Scientist: The target is an XRE family transcriptional regulator from Thermoanaerobacter: MDGFYSDLEAFGEELKNIRKSLGLSQSDVTEQVFISRDTLRKFENGKVIPKQETLDLLSHLYECKSIASSSHSQTRGTVPFI

The starting antibody Fv, numbered sequentially along its heavy (H:) and light (L:) chains, is: VH: EVQLQQSGPELVQPGASVKISCKTSGYNFTDFVMHWVKQSHGKSLEWIGGISSLLDKTSYKQSFKDKATLTVDKSSSTAYMELNSLTSEDSAVYYCATRGFAYWGQGTLVTVSA VL: DILLTQSPAILSVSPGERVSFSCRASQSVGDDLHWFQQRINGSPRLLIEYATTLVSGIPSRFSGSGSGTDFTLTINSVESEDIADYYCQQWFNSTATFGSGTKLEIK

The two are predicted to dock like this:
Amino acid sequence: MDGFYSDLEAFGEELKNIRKSLGLSQSDVTEQVFISRDTLRKFENGKVIPKQETLDLLSHLYECKSIASSSHSQTRGTVPFI
Amino acid sequence: EVQLQQSGPELVQPGASVKISCKTSGYNFTDFVMHWVKQSHGKSLEWIGGISSLLDKTSYKQSFKDKATLTVDKSSSTAYMELNSLTSEDSAVYYCATRGFAYWGQGTLVTVSA
Amino acid sequence: DILLTQSPAILSVSPGERVSFSCRASQSVGDDLHWFQQRINGSPRLLIEYATTLVSGIPSRFSGSGSGTDFTLTINSVESEDIADYYCQQWFNSTATFGSGTKLEIK
């Protein structure tokens, strides 16, 4: 039980850190992924597991933003979970 | 600065289709979802749907899935909404809005004549 | 779907009075609750975002409060230009919903 929740909290924290590293607010994300800011907060706090479709959209968004902020090496723009 | 300019009023026959445009300027078109909102005379606002040009993803309110089709033309920074099979219940003002509903177009009156 | 219930349907006040608009959500929306003004023949105008944040360019007589299910828009001292319809709006669970609105009349 506790191990599962720790993994979920770690995943949520990783999502949050990726977003912040790209300079994106929660609103910047929710305006592109069709989820509320409260829902994104729950994902990032490890309270709710995102559906695969939502994870794919988040990955797509973060990849797009990473490419826009870095036009050089793949290693600089790589999003860890995609 | 940010401007959303909608196409002009439409007077159409029942059963026809109409395509409303929303031309944008003053921001990067792919930064924000474009939303569409219906307002029937004397009634509240109804969200129709939104389109992300960045992700090529569209979301619709269920009641509008068979009524409205949202598209974009990134090269002209223009969003479109097509309404099909028009009835008198579709007579309304239609708005485009973006950046979390912070910026709105001027509205497009659609009148479906009986 | 989340239902937003606005009350009352009509507020009638004199210039300079304090007025409050109520919006109740059928389930918690956190702070994803926003307020709009619509003057006759005008487009909606965002006043308050995320329950309490006054939008740039909106007069300071407007304020918002609340979280979860109960939200309030307040005009501290009503001016004649505030004659309008006022709507709350939420965007929880990927669909946007507007309340039925409250009409403000000035006596």
């Amino acid at each position: 039980m506790d191990g599962f929740y720790s993994d979920l909290e770690a995943f949520g924290e990783e999502l949050k850190n990726i977003r912040k590293s790209l300079g994106l607010s929660q609103s910047d994300v929710t305006e592109q992924v069709f989820i509320s800011r409260d829902t994104l907060r729950k994902f990032e706090n490890g309270k709710v597991i995102p559906k695969q479709e939502t994870l794919d959209l988040l990955s797509h968004l973060y990849e797009c933003k990473s490419i826009a902020s870095s036009s050089h090496s793949q290693t600089r723009g790589t999003v860890p979970f995609i | 600065e940010v401007q959303l300019q909608q196409s002009g009023p439409e007077l159409v026959q029942p059963g026809a289709s109409v395509k409303i445009s929303c031309k944008t300027s003053g921001y990067n078109f792919t930064d924000f979802v474009m939303h569409w909102v219906k307002q029937s005379h004397g009634k509240s606002l109804e969200w129709i749907g939104g389109i992300s040009s960045l992700l090529d993803k569209t979301s619709y309110k269920q009641s509008f899935k068979d009524k409205a089709t949202l598209t974009v033309d990134k090269s002209s920074s223009t969003a479109y909404m097509e309404l099909n099979s028009l009835t008198s219940e579709d007579s309304a003002v239609y708005y485009c809005a973006t950046r979390g509903f912070a910026y709105w177009g001027q509205g497009t009156l659609v009148t479906v004549s009986a | 779907d989340i239902l937003l219930t606005q009350s009352p349907a009509i507020l009638s006040v004199s210039p300079g009075e304090r007025v409050s608009f109520s919006c109740r959500a059928s389930q918690s929306v956190g702070d994803d609750l926003h307020w709009f003004q619509q003057r006759i023949n005008g487009s909606p105008r965002l006043l308050i975002e995320y329950a309490t944040t006054l939008v740039s360019g909106i007069p300071s007589r407007f304020s918002g409060s609340g979280s979860g299910t109960d939200f309030t828009l307040t005009i501290n001292s009503v001016e004649s230009e505030d004659i309008a319809d006022y709507y709350c709006q939420q965007w929880f669970n990927s669909t946007a919903t507007f309340g039925s609105g409250t009409k403000l009349e000035i006596k």

All structures and binding outcomes here are computed predictions, not measurements.

Which way is H:Asp31→Leu/L:Tyr50→Asp predicted to shift affinity?

Colleague: Downward. H:Leu31 keeps a backbone hydrogen bond to target Gln32 but trades the salt bridge with target Lys65 for another backbone bond. L:Asp50 gains a salt bridge with target Arg37 and loses the hydrogen bond to target Ser27. The gains apparently don't cover the losses.

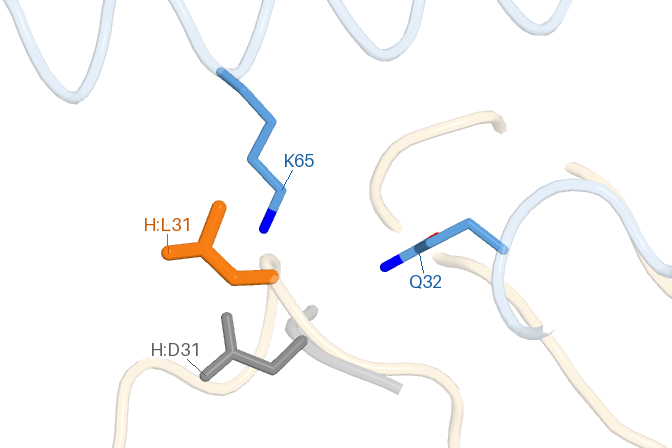
H:Asp31→Leu beside target Gln32 and Lys65, with the old side chain gray, the new orange and target residues blue. Throughout, dashed lines are the polar contacts of just the one model drawn; a bond that most other predictions lack is treated as absent in the text.

Scientist: How does H:Asp31→Tyr/H:Ser52→Pro/L:Asp32→Met/L:Ser94→Thr change expected affinity?

Colleague: It probably lowers it sharply. No reliable binding arrangement emerges, so the new contacts are unknown. Tyrosine cannot keep the salt bridge to target Lys65, and proline lacks a hydroxyl to replace H:Ser52's bond to target Gln32; either might contribute.

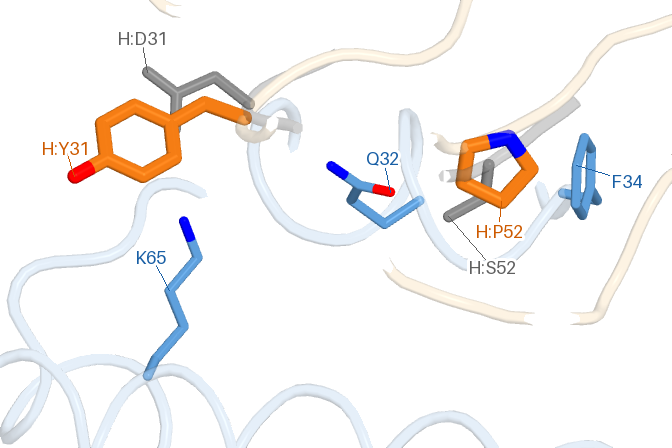
H:Asp31→Tyr/H:Ser52→Pro laid onto the working design's pose, near target Gln32, Phe34 and Lys65.

Scientist: Should I prioritize L:Gly30→Ala/L:Phe92→Gly?

Colleague: Yes, predicted binding rises, and this becomes the working design. L:Ala30 takes over from the phenylalanine against target Asp38, while L:Gly92 only grazes target Ser36. L:Asp32 now hydrogen-bonds to target Asp38's backbone, and the heavy chain gains contacts with target Glu31. Removing the ring may let the loops settle closer.

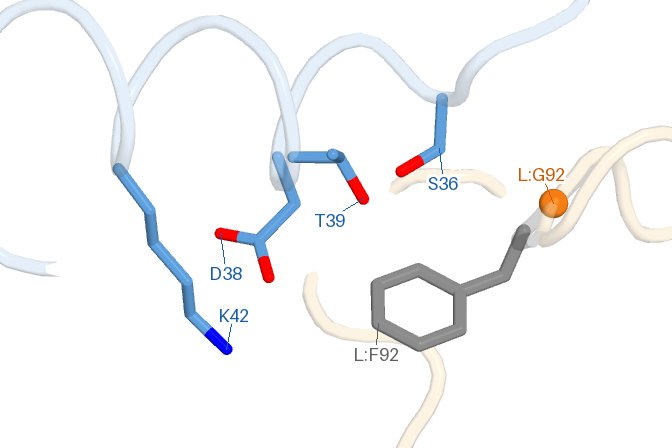
L:Phe92→Gly with target Ser36, Asp38, Thr39 and Lys42.

Scientist: With H:Phe32→Arg/H:Lys57→Met/L:Tyr50→Glu/L:Gly92→Ser, is the binder expected to be less sticky?

Colleague: Yes, it is predicted to be less sticky. H:Arg32 and L:Glu50 form salt bridges with target Glu31 and Arg37, where rings rested before, and the other two changes preserve their contacts. However, hydrogen bonds involving target Glu31, Phe34 and Asp38 disappear elsewhere. Charge pairs may gain little when they compete with water.

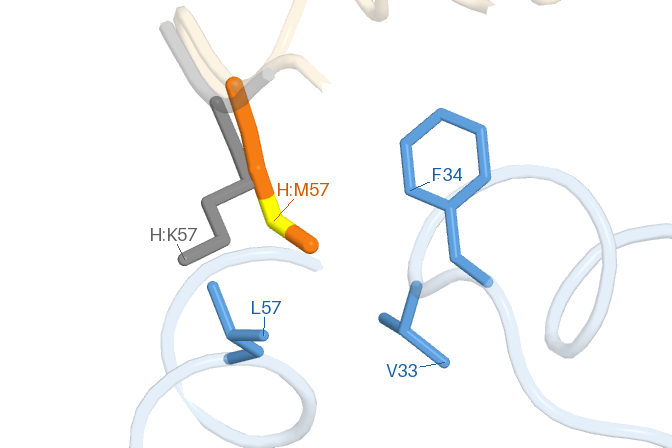
H:Lys57→Met with target Val33, Phe34 and Leu57.

Scientist: Is H:Ser59→Met/H:Arg99→Asp/L:Asp32→Phe/L:Gly92→Tyr predicted to bind worse than the working design?

Colleague: Yes, far worse, and the complex is too uncertain to read contacts from. Larger side chains may crowd target Phe34, Ser36 and Asp38, and phenylalanine cannot reproduce L:Asp32's hydrogen bond to the target backbone.

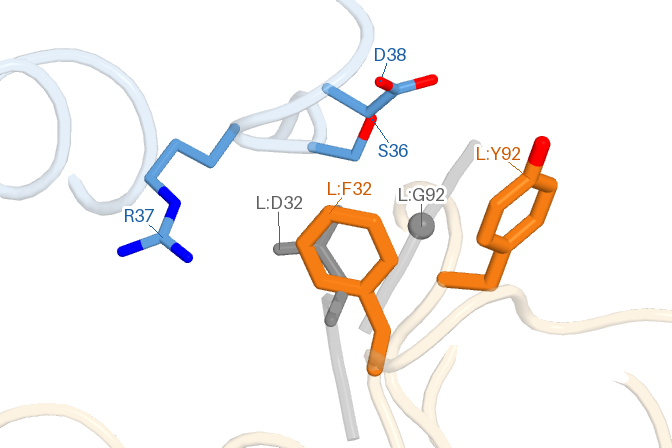
L:Asp32→Phe/L:Gly92→Tyr with target Ser36, Arg37 and Asp38.

Scientist: Would L:Asp31→Gly/L:Gly92→Leu strengthen the modelled grip?

Colleague: No, it weakens it greatly. L:Gly31 gives up the salt bridge to target Arg37. L:Leu92 presses against target Ser36 and adds a backbone hydrogen bond, where glycine hardly made contact. The lost charge, the added bulk or both could be responsible.

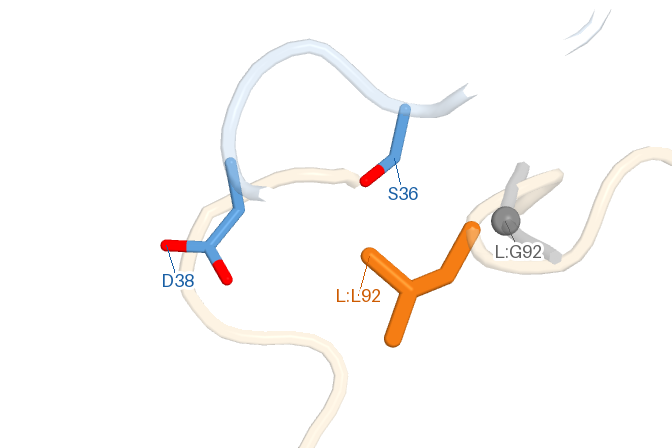
L:Gly92→Leu with target Ser36 and Asp38.

Scientist: Predict the direction in which H:Val33→Ala/H:Lys57→Tyr shifts affinity.

Colleague: Upward; computed affinity rises, making this the working design. H:Ala33 drops valine's contacts with target Glu31 and Gln32 but stays against target Phe34, which H:His35 now reaches too. H:Tyr57 meets target Phe34 and Leu57, as lysine did. A smaller residue alongside an aromatic one may cradle this hydrophobic patch better.

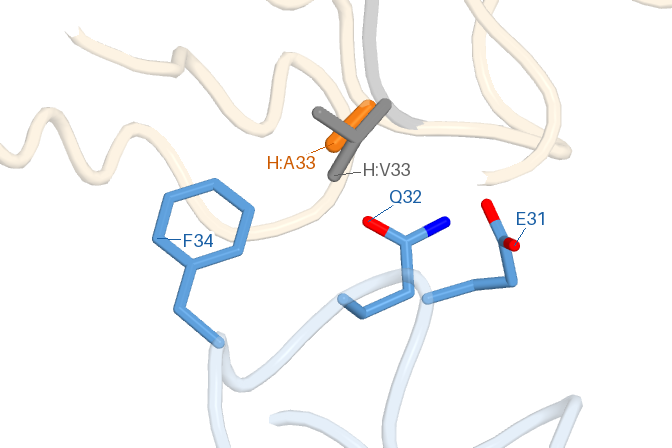
H:Val33→Ala with target Glu31, Gln32 and Phe34.

Scientist: How does H:Tyr57→Val/L:Gly92→Asn change predicted affinity?

Colleague: It probably lowers it. H:Val57 still meets target Leu57 but loses target Phe34, presumably because it is too short. L:Asn92 only brushes target Ile35 and Ser36, adding little contact over glycine.

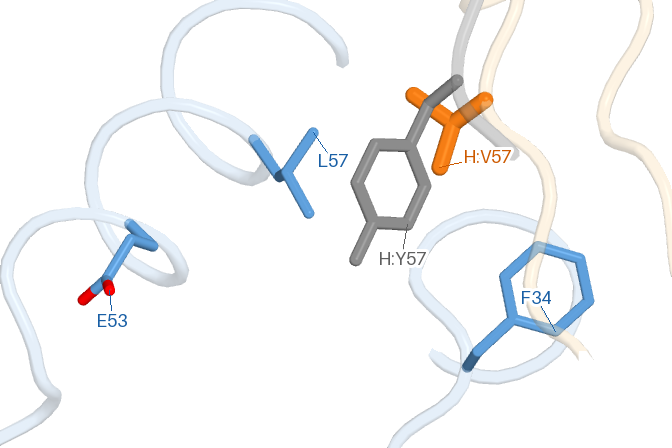
H:Tyr57→Val with target Phe34, Glu53 and Leu57.

Scientist: Should I prioritize H:Phe32→Tyr/L:Ser94→Asn?

Colleague: There is no particular reason to; expected binding is about the same, so the working design stays. Either ring lies against target Glu31, and the added hydroxyl finds no target partner. L:Asn94, like serine, only skims target Phe34.

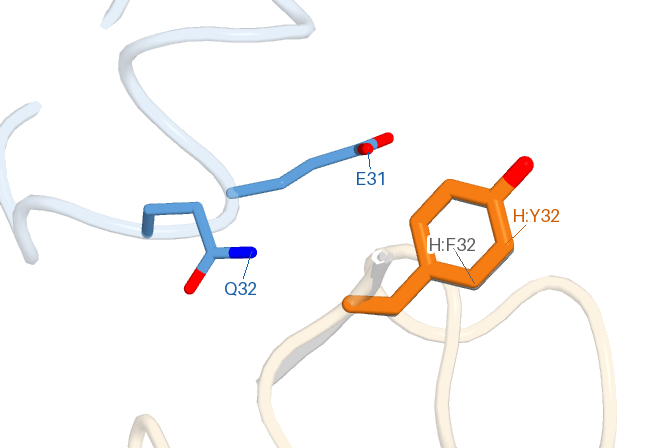
H:Phe32→Tyr with target Glu31 and Gln32.

Scientist: Does H:Arg99→Lys/L:Ser94→Asn make the modelled binder less sticky?

Colleague: No, about equally sticky, and the pair isn't adopted. Lysine keeps arginine's charge and its marginal contact with target Glu31. L:Asn94 forms a backbone hydrogen bond with target Phe34, without evident benefit.

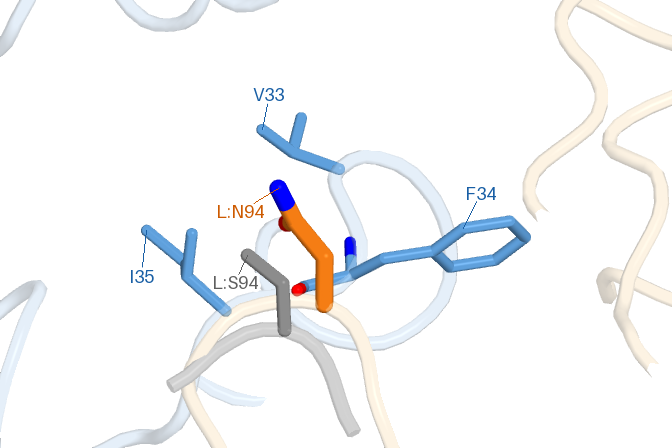
L:Ser94→Asn with target Val33, Phe34 and Ile35.

Scientist: Is H:Ser52→Met/L:Ala30→Thr/L:Asp31→Glu/L:Trp91→Tyr expected to bind worse than the working design?

Colleague: Yes, much worse. H:Met52 exchanges the hydrogen bond to target Gln32 for broader packing. L:Tyr91 loses tryptophan's contact with target Phe34 and its bond to target Ile35's backbone. L:Thr30 stays against target Asp38, and L:Glu31 pairs with target Arg41 as well as Arg37, so I suspect the methionine or tyrosine.

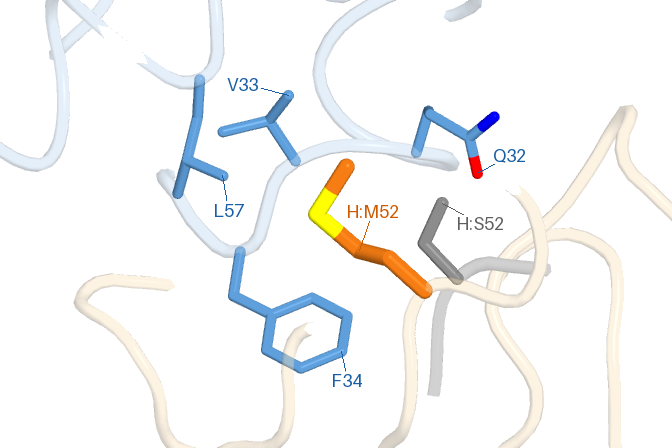
H:Ser52→Met with target Gln32, Val33, Phe34 and Leu57.

Scientist: Would H:Phe32→Tyr/H:Arg99→Lys/L:Asp31→Glu/L:Ser94→Asn strengthen the predicted grip?

Colleague: No, it stays roughly where it was, and the working design stands. L:Glu31 moves the salt bridge from target Arg37 to Arg41, apparently an even trade. Both heavy-chain changes preserve their contacts, and L:Asn94 again bonds to target Phe34's backbone.

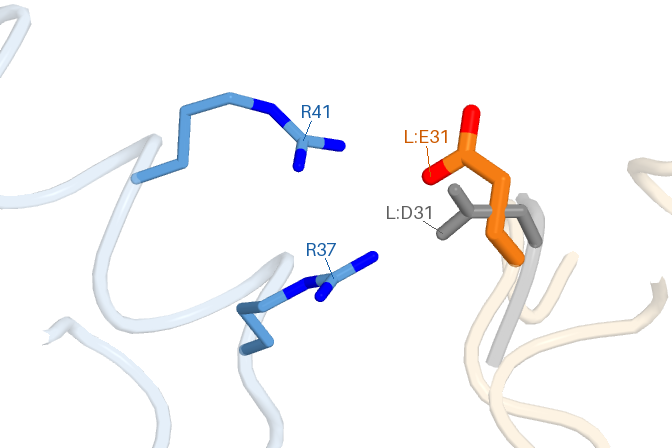
L:Asp31→Glu with target Arg37 and Arg41.

Scientist: Which way is H:Arg99→Lys/H:Gly100→Leu/L:Ser94→Asn/L:Thr95→Asn expected to shift affinity?

Colleague: Upward, and all four enter the working design. H:Leu100 keeps glycine's backbone bond to target Glu31 and adds packing against target Thr30 and Glu31. L:Asn93 and L:Asn94 both bond to target Phe34's backbone. The changes at H:99 and L:94 were neutral as a pair, making leucine a plausible contributor, though L:Asn95 could help indirectly despite lacking steady target contact.

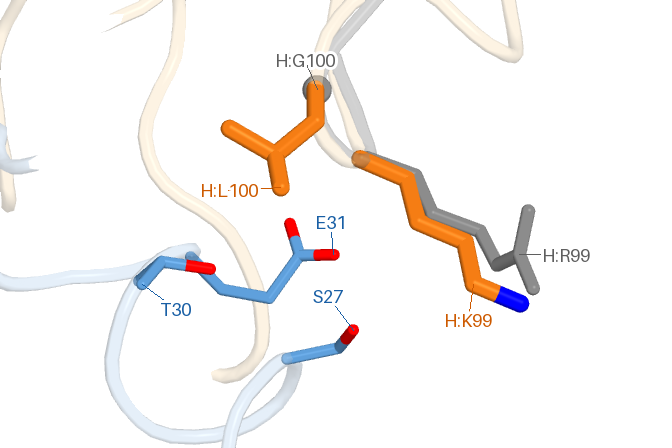
H:Gly100→Leu/H:Arg99→Lys with target Ser27, Thr30 and Glu31.

Scientist: How does H:Ile51→Trp/H:Ser59→Gly change computed affinity?

Colleague: It probably lowers it. H:Gly59 loses serine's packing against target Phe34, which H:Trp51 scarcely reaches, just like isoleucine. H:Ser52 gains contacts, but H:Leu54 loses target Cys64 and H:Leu55 loses target Gln32, suggesting that the loop shifts.

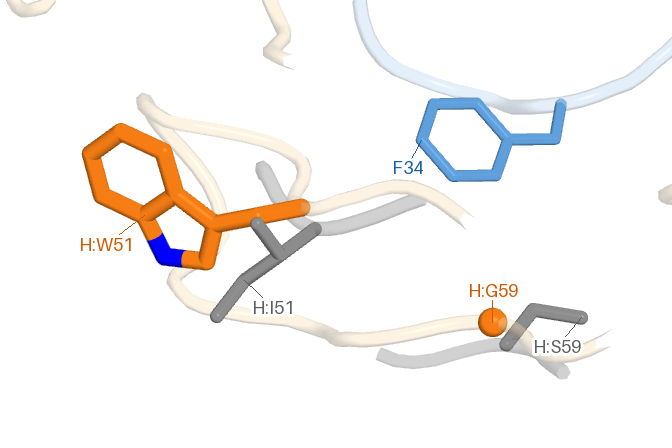
H:Ser59→Gly/H:Ile51→Trp with target Phe34.

Scientist: Should I prioritize H:Ala33→Glu/L:Gly92→Ala?

Colleague: No, predicted binding falls steeply. H:Glu33 still meets target Phe34 but puts a negative charge beside target Glu31, a likely repulsion even though H:Lys99 gains a salt bridge there. L:Ala92 makes little contact, while L:Asp32 and L:Asn93 each lose a bond to the target backbone.

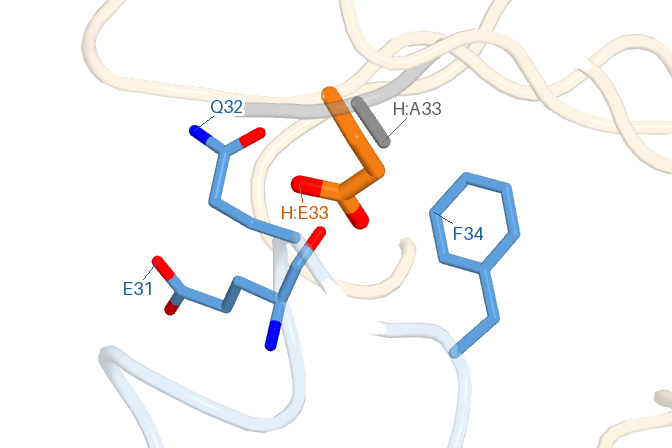
H:Ala33→Glu with target Glu31, Gln32 and Phe34.

Scientist: With H:Gly50→Phe/L:Asp31→Ser, is the binder predicted to become less sticky?

Colleague: No, about equally sticky, so neither change is kept. Target Phe34 switches partners, leaving H:Ala33, H:Tyr57 and H:Ser59 for H:Phe50, H:Trp47, H:Leu100 and H:Phe101. L:Ser31 loses the salt bridge to target Arg37. Either the new packing compensates or that bridge matters little.

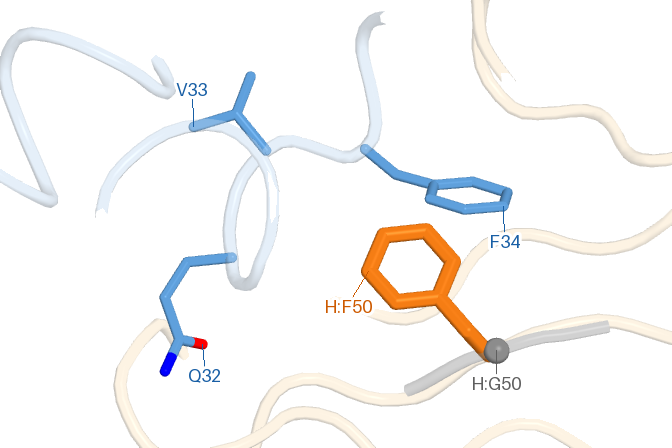
H:Gly50→Phe with target Gln32, Val33 and Phe34.

Scientist: Is H:Gly50→Asp/H:Ser52→Arg/L:Asp31→Glu/L:Asp32→Leu expected to bind worse than the working design?

Colleague: Yes, far worse. H:Asp50 and H:Arg52 bring charges against hydrophobic target Phe34, which loses H:Tyr57 and H:Ser59. L:Glu31 holds no salt bridge here, and L:Leu32 forfeits hydrogen bonds to target Ser36, Arg37 and Asp38. Both regions plausibly suffer.

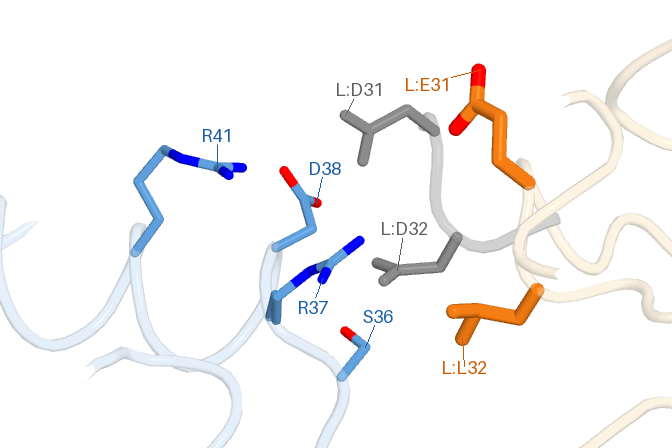
L:Asp32→Leu/L:Asp31→Glu with target Ser36, Arg37, Asp38 and Arg41.

Scientist: Which design comes out best?

Colleague: The one carrying H:Val33→Ala/H:Lys57→Tyr/H:Arg99→Lys/H:Gly100→Leu and L:Gly30→Ala/L:Phe92→Gly/L:Ser94→Asn/L:Thr95→Asn, predicted to bind far better than the start: VH: EVQLQQSGPELVQPGASVKISCKTSGYNFTDFAMHWVKQSHGKSLEWIGGISSLLDYTSYKQSFKDKATLTVDKSSSTAYMELNSLTSEDSAVYYCATKLFAYWGQGTLVTVSA VL: DILLTQSPAILSVSPGERVSFSCRASQSVADDLHWFQQRINGSPRLLIEYATTLVSGIPSRFSGSGSGTDFTLTINSVESEDIADYYCQQWGNNNATFGSGTKLEIK

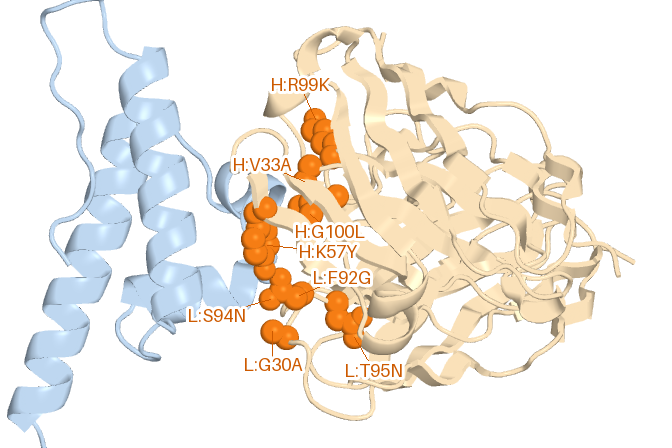
The final complex, with the target pale blue, the binder pale orange and changed side chains as orange spheres.

Scientist: What does this target want from a binder?

Colleague: The predictions favor uncharged surroundings for target Phe34: small H:Ala33 and H:Ser59, with aromatic H:Tyr57 and L:Trp91. They also favor leucine at H:100 against target Thr30 and Glu31, and small, polar H:Ser52 bonding to target Gln32, with H:Leu54 and H:Leu55 packing nearby.

Along target Phe34 to Asp38, they favor small L:Ala30 and L:Gly92, hydrogen-bonding L:Asp32, and backbone bonds from L:93 and L:94. The salt bridge from L:31 looks negotiable.

They argue against negative charge at H:33, bulk at H:52 or L:92, hydrophobic replacements for L:Asp32, and trading rings for salt bridges. Every variant combines changes, so these preferences at single positions remain inferences.